# Substitutions in a minibinder against molybdopterin synthase

The target is the molybdopterin synthase catalytic subunit from a Phycisphaerae bacterium.

Target sequence: MTIEPVIDVGLERRPVMLLTRAHSAGAGAECSFLGITRPEEHPEHGELICLEYEAHEPMAQQELRSIAEFAAERWSLLSVRLHHALGRVPVGQASVVIQVHSRHRAESFEACRWLIDELKSRVPIWKQECWERSSSWKSGVPLQTTPDSTDCQT

Starting binder: QNFDVDIDSMDLEDLKHALRELIKEVKSGRSVSSRAMRQLRIAIRKLEEMMSEEELFELIREAMRES

The predicted pose of the binder on its target:
């Protein structure tokens, strides 16, 4: 008898968080992953403020569901939650959350690791860095006129 | 950046090439400018008018793997 896994994928316009109450009947394991914006310093730009994420949203939704469904079948998962942030994710906050539930721990570890790797390689989500001191990137092309759109210090 | 010329005037093959290069640039994550992401949005919108959704998804998928 096959039990339908609970699949929860999405794009959110805010930093993401673990669901602390998520569980599935029969789960003996949960594995979770948070991709967190690390602090960084740059000699010319100062401290990293945030990462700003964009996506090709129709394809990103499809790819997120596809990898979640594949993982759920491959490892007989009870549930898969896979969410990614769009927009600004400040240093210290999470851009991606993965939560999987399985009967035994091996499946949870394996699926969680596979999911983050596939997300980064397949899902069309990209980012730009936002620093304290933006440098105008002028590789022979003038800085464009909308300062708020080129710098995260808005 | 080699793609600072008007993306609106590119033909299909030039747009495909621009898409691949723009995806490589935005995936590097080191840009402090929104230019590459803006141009990527424009290139994708134009390609949506010139090919099927299936073809576009495959093109993006390939570019994501190459970068």
């Amino acid at each position: 008898m096959t039990i339908e896994p609970v699949i929860d994928v999405g794009l959110e316009r805010r930093p993401v968080m673990l669901l602390t109450r998520a569980h599935s009947a029969g789960a003996g394991a949960e594995c979770s992953f948070l991709g967190i914006t690390r602090p960084e310093e740059h000699p010319e730009h100062g401290e990293l403020i945030c990462l700003e994420y964009e996506a090709h949203e129709p394809m990103a939704q499809q790819e997120l569901r596809s990898i979640a469904e594949f993982a759920a079948e491959r490892w007989s998962l009870l549930s898969v939650r896979l969410h990614h942030a769009l927009g600004r994710v400040p240093v210290g906050q999470a851009s991606v959350v993965i939560q999987v539930h399985s009967r035994h721990r091996a499946e949870s570890f394996e699926a969680c690791r596979w999911l983050i790797d596939e997300l980064k390689s397949r899902v069309p989500i990209w980012k730009q860095e936002c620093w304290e001191r933006s440098s105008s990137w002028k590789s022979g092309v003038p800085l464009q006129t909308t300062p708020d759109s080129t710098d995260c210090q808005t | 950046q080699n793609f600072d010329v008007d993306i609106d005037s590119m033909d299909l093959e030039d747009l495909k090439h621009a898409l691949r290069e723009l995806i490589k640039e935005v995936k590097s994550g080191r840009s402090v400018s929104s230019r590459a992401m803006r141009q990527l949005r424009i290139a994708i919108r134009k390609l949506e008018e010139m090919m099927s959704e299936e073809e576009l998804f495959e093109l993006i998928r390939e570019a994501m793997r190459e970068s």

Every structure and binding effect described here is a computed prediction, not a measurement.

## Trial 1

The starting binder, our first reference, takes two substitutions: glycine 29 to asparagine and phenylalanine 57 to lysine. Gly29, in a loop, grazes the target's Lys127 and Glu129, while Phe57, on helix 3, lies against the target's Pro58, Met59 and Gln62.

The predicted verdict is destabilizing for binding, so the reference stays. The binder shifts and Asn29 finds no lasting partner. Lys57 keeps Met59 and forms a salt bridge with the target's Glu63, but leaves Pro58 and Gln62. A charge may be poor compensation for the ring, though the loop substitution could also be responsible.

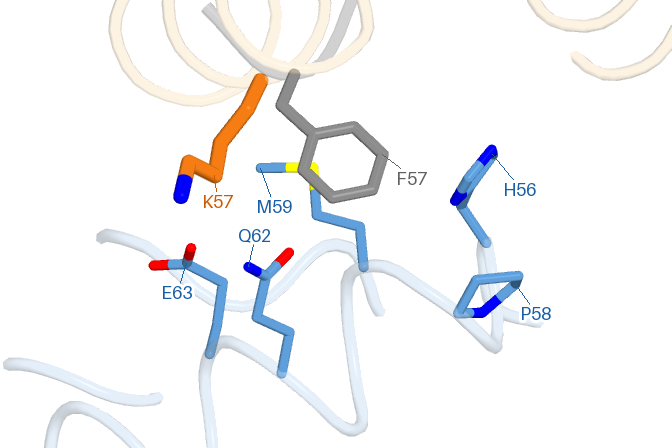
Phenylalanine 57 to lysine, with the old side chain gray, the new one orange, and target residues including Met59 and Glu63 blue. The close-ups each come from a single predicted structure, whose polar contacts are dashed; only those that persist from model to model count as bonds in the text.

## Trial 2

Phenylalanine 57 to tyrosine adds a hydroxyl to the ring that covers the target's Pro58, Met59 and Gln62.

This probably leaves the binder holding more tightly in the model, and it becomes the reference. Tyr57 retains Met59 and Gln62 but loses Pro58, and the binder's Ile44 leaves the target's Trp126. These contacts do not explain the gain, though a ring with a polar tip plausibly suits a partly polar patch.

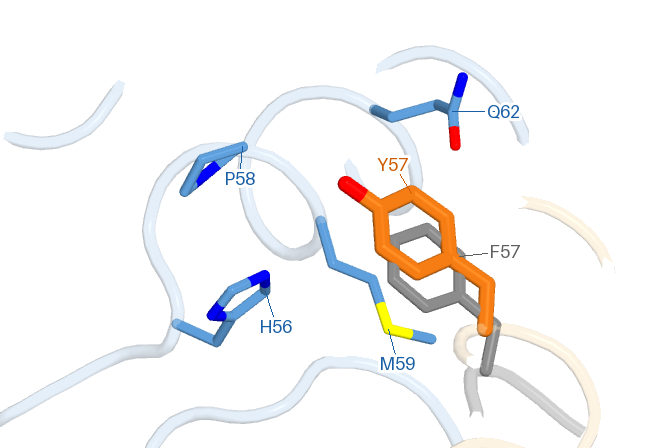
Phenylalanine 57 to tyrosine, beside the target's Pro58, Met59 and Gln62.

## Trial 3

Valine 32 to glutamine alters a loop residue whose backbone hydrogen-bonds to the target's Gln128.

The substitution is predicted to spare affinity without improving it, and the reference stands. The binder repositions, the hydrogen bond goes, and Gln32 only brushes the target's Glu129. That bond seems dispensable here.

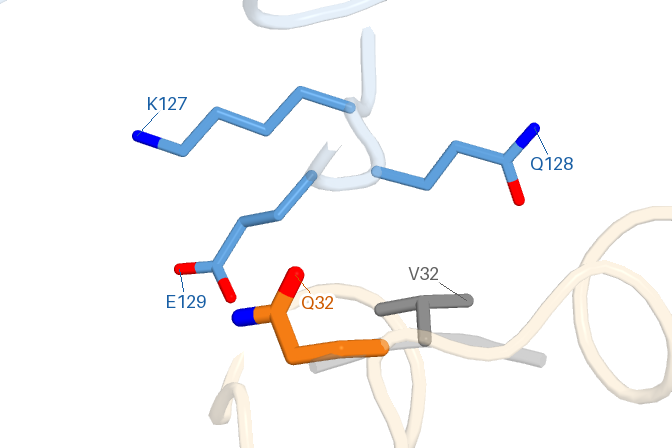
Valine 32 to glutamine, near the target's Lys127, Gln128 and Glu129.

## Trial 4

Isoleucine 60 to valine and arginine 61 to isoleucine both fall on helix 3. Ile60 rests on the target's Met59. Arg61 forms a salt bridge with the target's Glu63, but also sits near the like charge of its Arg122.

The pair is computed to destabilize binding and is dropped. Val60 touches Met59 and the target's Pro124, while Ile61 meets Glu63 and Pro124. Elsewhere, the binder's Tyr57 gains a hydrogen bond to Glu63 and its Met37 leaves the target's Trp126. Setting a branched hydrocarbon against a carboxylate may be the cost, but the substitutions are not separated here.

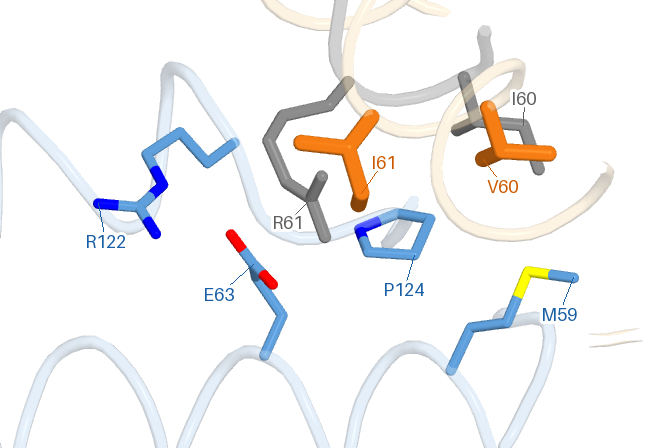
Isoleucine 60 to valine and arginine 61 to isoleucine, with the target's Met59, Glu63, Arg122 and Pro124.

## Trial 5

On helix 2, we have arginine 38 to glutamate and leucine 40 to glutamate. Arg38 has no consistent partner on the target, and Leu40 leans on the target's Trp126.

The modelled binder probably holds less tightly, so the reference is unchanged. Glu38 stays uninvolved, while the binder's new Glu40 both touches and hydrogen-bonds to Trp126. Together they make this helix much more negative, which may sit badly near the target's Glu54.

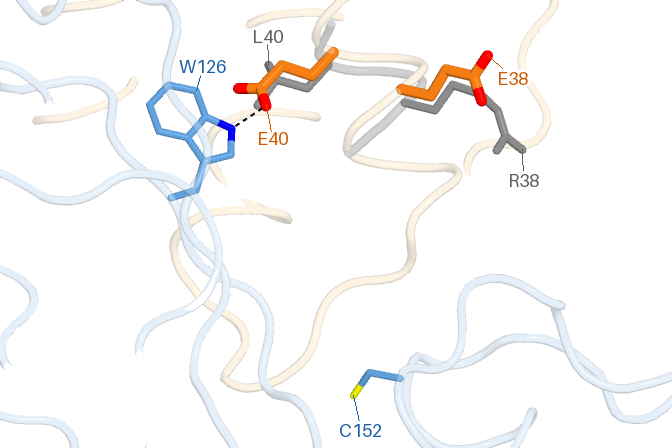
Arginine 38 to glutamate and leucine 40 to glutamate, with the target's Trp126 and Cys152.

## Trial 6

Lysine 27 to arginine comes with serine 31 to phenylalanine. Lys27, on helix 1, hydrogen-bonds to the backbone of the target's Lys120, and Ser31, in the following loop, just skims the target's Glu129.

The substitutions boost predicted affinity, and both enter the reference. Arg27 keeps the hydrogen bond and also reaches the target's Trp126. Phe31 settles against the target's His42, His45 and Trp131, with its backbone hydrogen-bonded to Glu129. The binder's Ile23 and Met64 also pick up Trp126. Covering an aromatic patch is an attractive explanation, although either substitution could contribute.

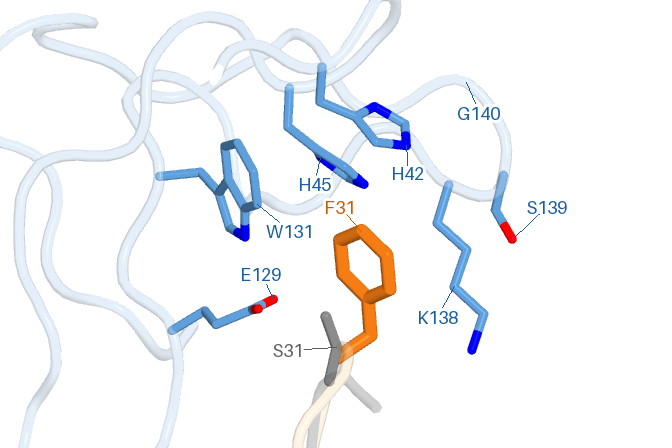
Serine 31 to phenylalanine, among target residues including His42, His45, Glu129 and Trp131.

## Trial 7

Isoleucine 60 to alanine and methionine 64 to lysine change neighboring turns of helix 3. Ile60 touches the target's Met59, and Met64 lies along the target's Ser121, Arg122, Val123, Pro124 and Trp126.

The computed verdict is strongly destabilizing, and the reference stays. The binder cannot be placed reliably, so there are no new contacts to read. Shrinking one hydrophobic side chain and charging another, close to the target's Arg122, probably undermines this nonpolar face.

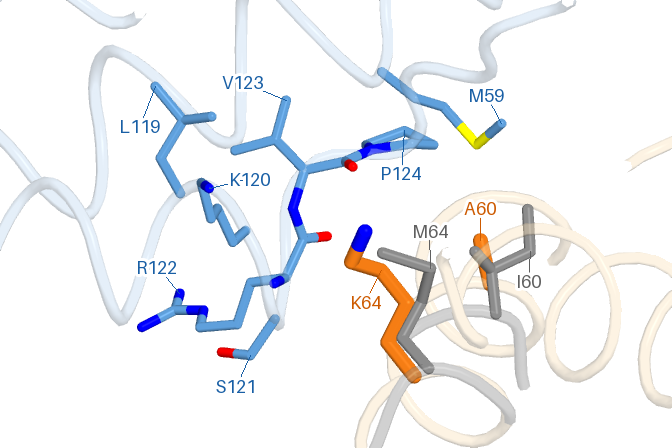
Isoleucine 60 to alanine and methionine 64 to lysine, with the target's Met59 and its stretch from Leu119 to Pro124.

## Trial 8

Phenylalanine 3 to tyrosine lies near the binder's N terminus, which makes no regular contact at this position.

Predicted binding is about as tight as before, and Phe3 stays. Tyr3 is also clear of the target, which probably explains the indifference. The binder's Glu48 loses a hydrogen bond to the target's His56, and Met64 leaves the target's Val123, without evident cost.

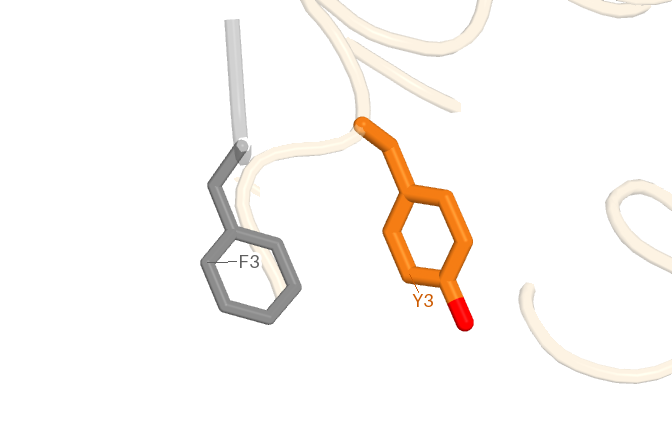
Phenylalanine 3 to tyrosine, with the old binder laid onto the new pose and no target residue close enough to draw.

## Trial 9

Glutamate 66 to arginine reverses a charge in the binder's C-terminal tail, where Glu66 has no settled partner.

The substitution spares computed affinity and is not adopted. Arg66 finds no partner either, and although the binder's Met37 leaves the target's Gln128, charge here seems to matter little.

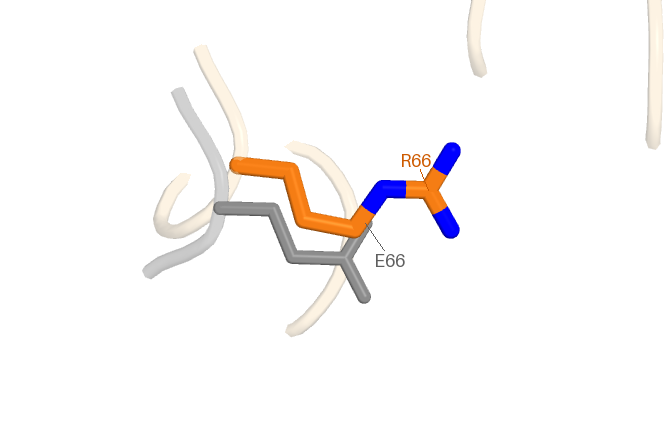
Glutamate 66 to arginine, with no target residue close enough to draw.

## Trial 10

Leucine 12 to alanine is paired with phenylalanine 31 to leucine. Leu12, on helix 1, is outside the interface, whereas Phe31 covers the target's His42, His45 and Trp131.

The prediction is neutral for binding, and the reference holds. Ala12 remains out of contact. Leu31 gives up the histidines but keeps Trp131 and the backbone hydrogen bond to the target's Glu129. A sizable hydrophobic side chain may therefore suffice, aromatic or not.

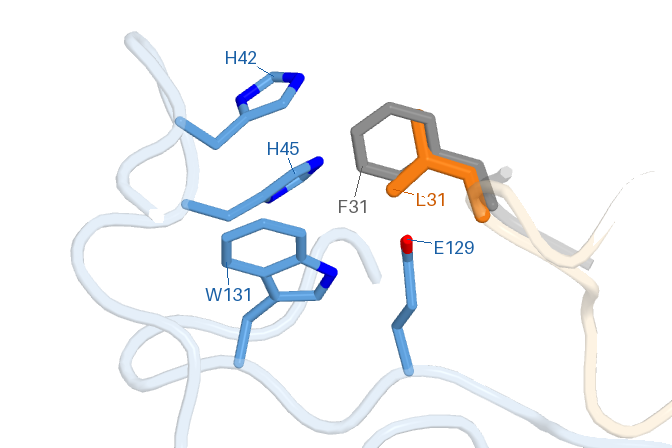
Phenylalanine 31 to leucine, with the target's His42, His45, Glu129 and Trp131.

## Trial 11

Arginine 61 to isoleucine now appears alone, replacing the residue that pairs with the target's Glu63 near its Arg122.

The modelled binder probably holds far less tightly, so Arg61 stays. Ile61 presses on Glu63 without balancing its charge. The binder's Ile23 and Met64 lose the target's Trp126 and Val123, respectively, and new contacts from its Ser34, Leu56 and Tyr57 do not compensate. Isoleucine itself is costly here, perhaps because its branched shape fits poorly against the carboxylate.

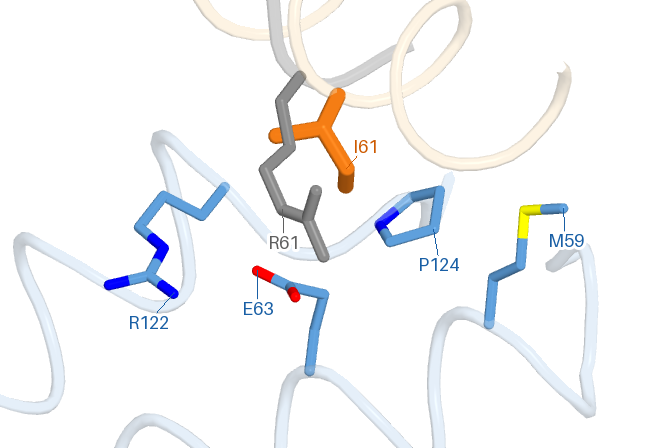
Arginine 61 to isoleucine, with the target's Met59, Glu63, Arg122 and Pro124.

## Trial 12

Glutamate 48 to aspartate shortens a helix 2 side chain that hydrogen-bonds to the target's His56.

Predicted affinity is essentially unchanged, and Glu48 is retained. Asp48 no longer reaches the target, suggesting that this bond contributes little.

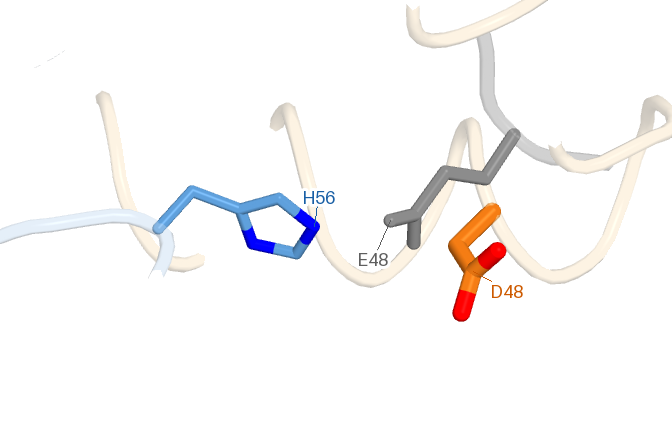
Glutamate 48 to aspartate, beside the target's His56.

## Trial 13

Arginine 41 to tyrosine accompanies tyrosine 57 to threonine. Arg41, on helix 2, forms a salt bridge with the target's Glu54. Tyr57 lies on the target's Met59 and Gln62 and, in this reference, hydrogen-bonds to the Met59 backbone.

The variant is predicted to destabilize binding severely and is discarded. Tyr41 contacts the target's Glu54, Ala55 and Trp126 and hydrogen-bonds to the Ala55 backbone. Thr57 keeps only its touch on Met59, and the binder's Ile23 and Met64 leave Trp126. Losing the ring at 57 would fit trial 1, but neither trial isolates it.

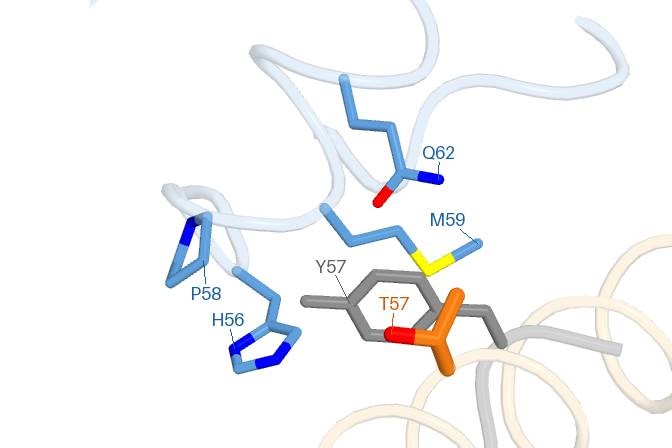
Tyrosine 57 to threonine, with the target's His56, Pro58, Met59 and Gln62.

## Trial 14

Arginine 41 to glutamate and arginine 61 to leucine replace the binder's salt-bridge partners for the target's Glu54 and Glu63, respectively.

The model suggests that the binder holds just as tightly, and the reference stays. Glu41 falls out of contact, while Leu61 nestles against the target's Met59 and Arg122. Neither salt bridge therefore looks indispensable. Leucine may offset the loss through packing and relief of the repulsion with Arg122, whereas isoleucine ends up against Glu63.

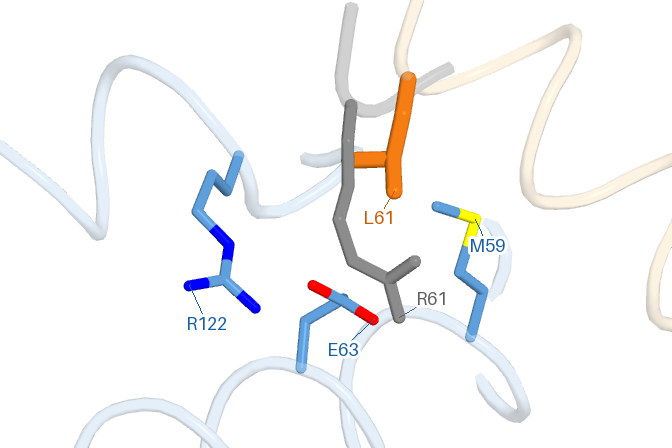
Arginine 61 to leucine, with the target's Met59, Glu63 and Arg122.

## Trial 15

Isoleucine 60 to valine returns, this time with arginine 61 to tyrosine. The old residues engage the target's Met59 and Glu63, respectively.

The pair compromises predicted affinity and is not kept. Val60 again touches Met59 and the target's Pro124. Tyr61 lies against the target's Arg122 alone, and the binder's Arg27 leaves the target's Trp126. Tyrosine offers neither arginine's salt bridge nor leucine's contact with Met59, which may matter, though valine could share the blame.

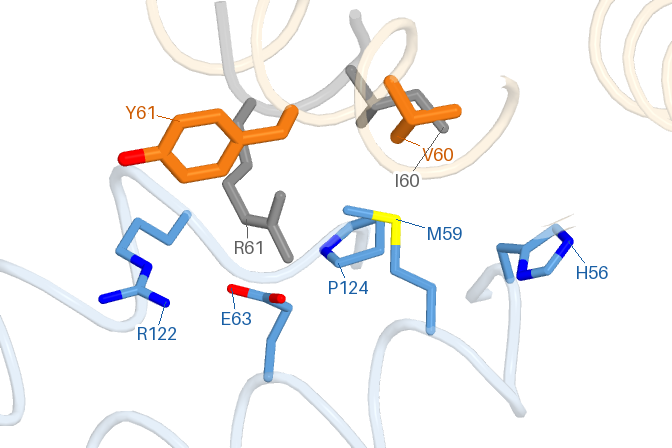
Isoleucine 60 to valine and arginine 61 to tyrosine, with target residues including Met59, Glu63, Arg122 and Pro124.

## Trial 16

Leucine 40 to lysine and lysine 46 to leucine both lie on helix 2. Leu40 rests on the target's Trp126, while Lys46 has no persistent target contact.

The computed verdict is stabilizing for binding, and this becomes the reference. Lys40 keeps Trp126 and adds a salt bridge to the target's Glu54. Leu46 stays off the interface, and the binder's Arg27 loses the target's Lys120 and Trp126. Lysine seems well suited, with a hydrocarbon stem for the indole and a positive tip for the acid. That fits the setback with glutamate in trial 5, although Leu46 may help too.

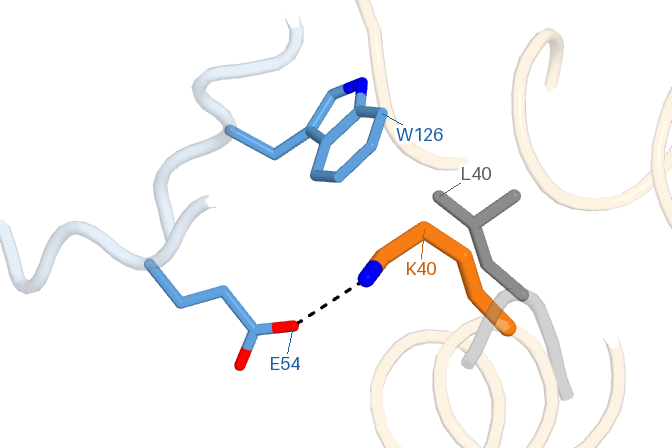
Leucine 40 to lysine, with the target's Glu54 and Trp126.

## What the target wants

The best design comes from trial 16 and carries Arg27, Phe31, Lys40, Leu46 and Tyr57. It is predicted to bind far better than the starting binder, with a confidently modelled interface.

Final binder: QNFDVDIDSMDLEDLKHALRELIKEVRSGRFVSSRAMRQKRIAIRLLEEMMSEEELYELIREAMRES

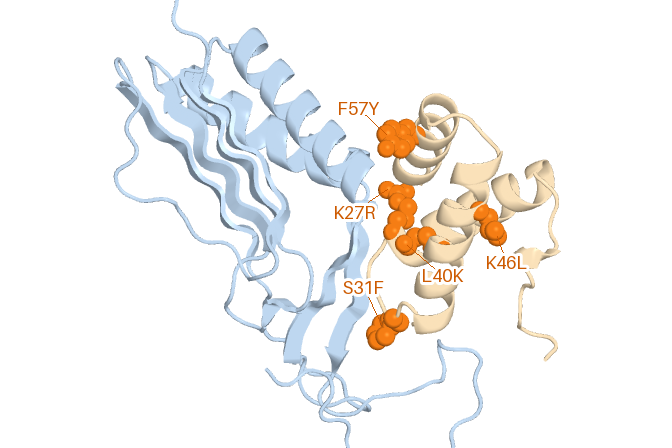
The final complex, with the target pale blue, the binder pale orange, and side chains that differ from the start as orange spheres.

The predictions favor nonpolar cover for the target's Trp126, supplied by the binder's Ile23, Val26, Met37, Met64 and the stem of Lys40. Around this center, the binder's Arg30 pairs with the target's Glu40 and Glu129, and its Lys40 and Arg41 with the target's Glu54. In the binder's loop, position 31 suits phenylalanine or leucine against the target's Trp131.

On helix 3, the models favor tyrosine at 57 over the target's Met59 and Gln62, with Ile60 and Met64 kept large and hydrophobic. Position 61 accepts arginine facing the target's Glu63 and, in the one pairing tried, leucine.

The clearest thing to avoid is isoleucine at 61. Paired substitutions also argue, less directly, against removing the ring at 57, putting alanine at 60 with lysine at 64, combining valine at 60 with tyrosine at 61, or making both 38 and 40 acidic. The changes tried at binder positions 3, 12, 32, 48 and 66 make little predicted difference.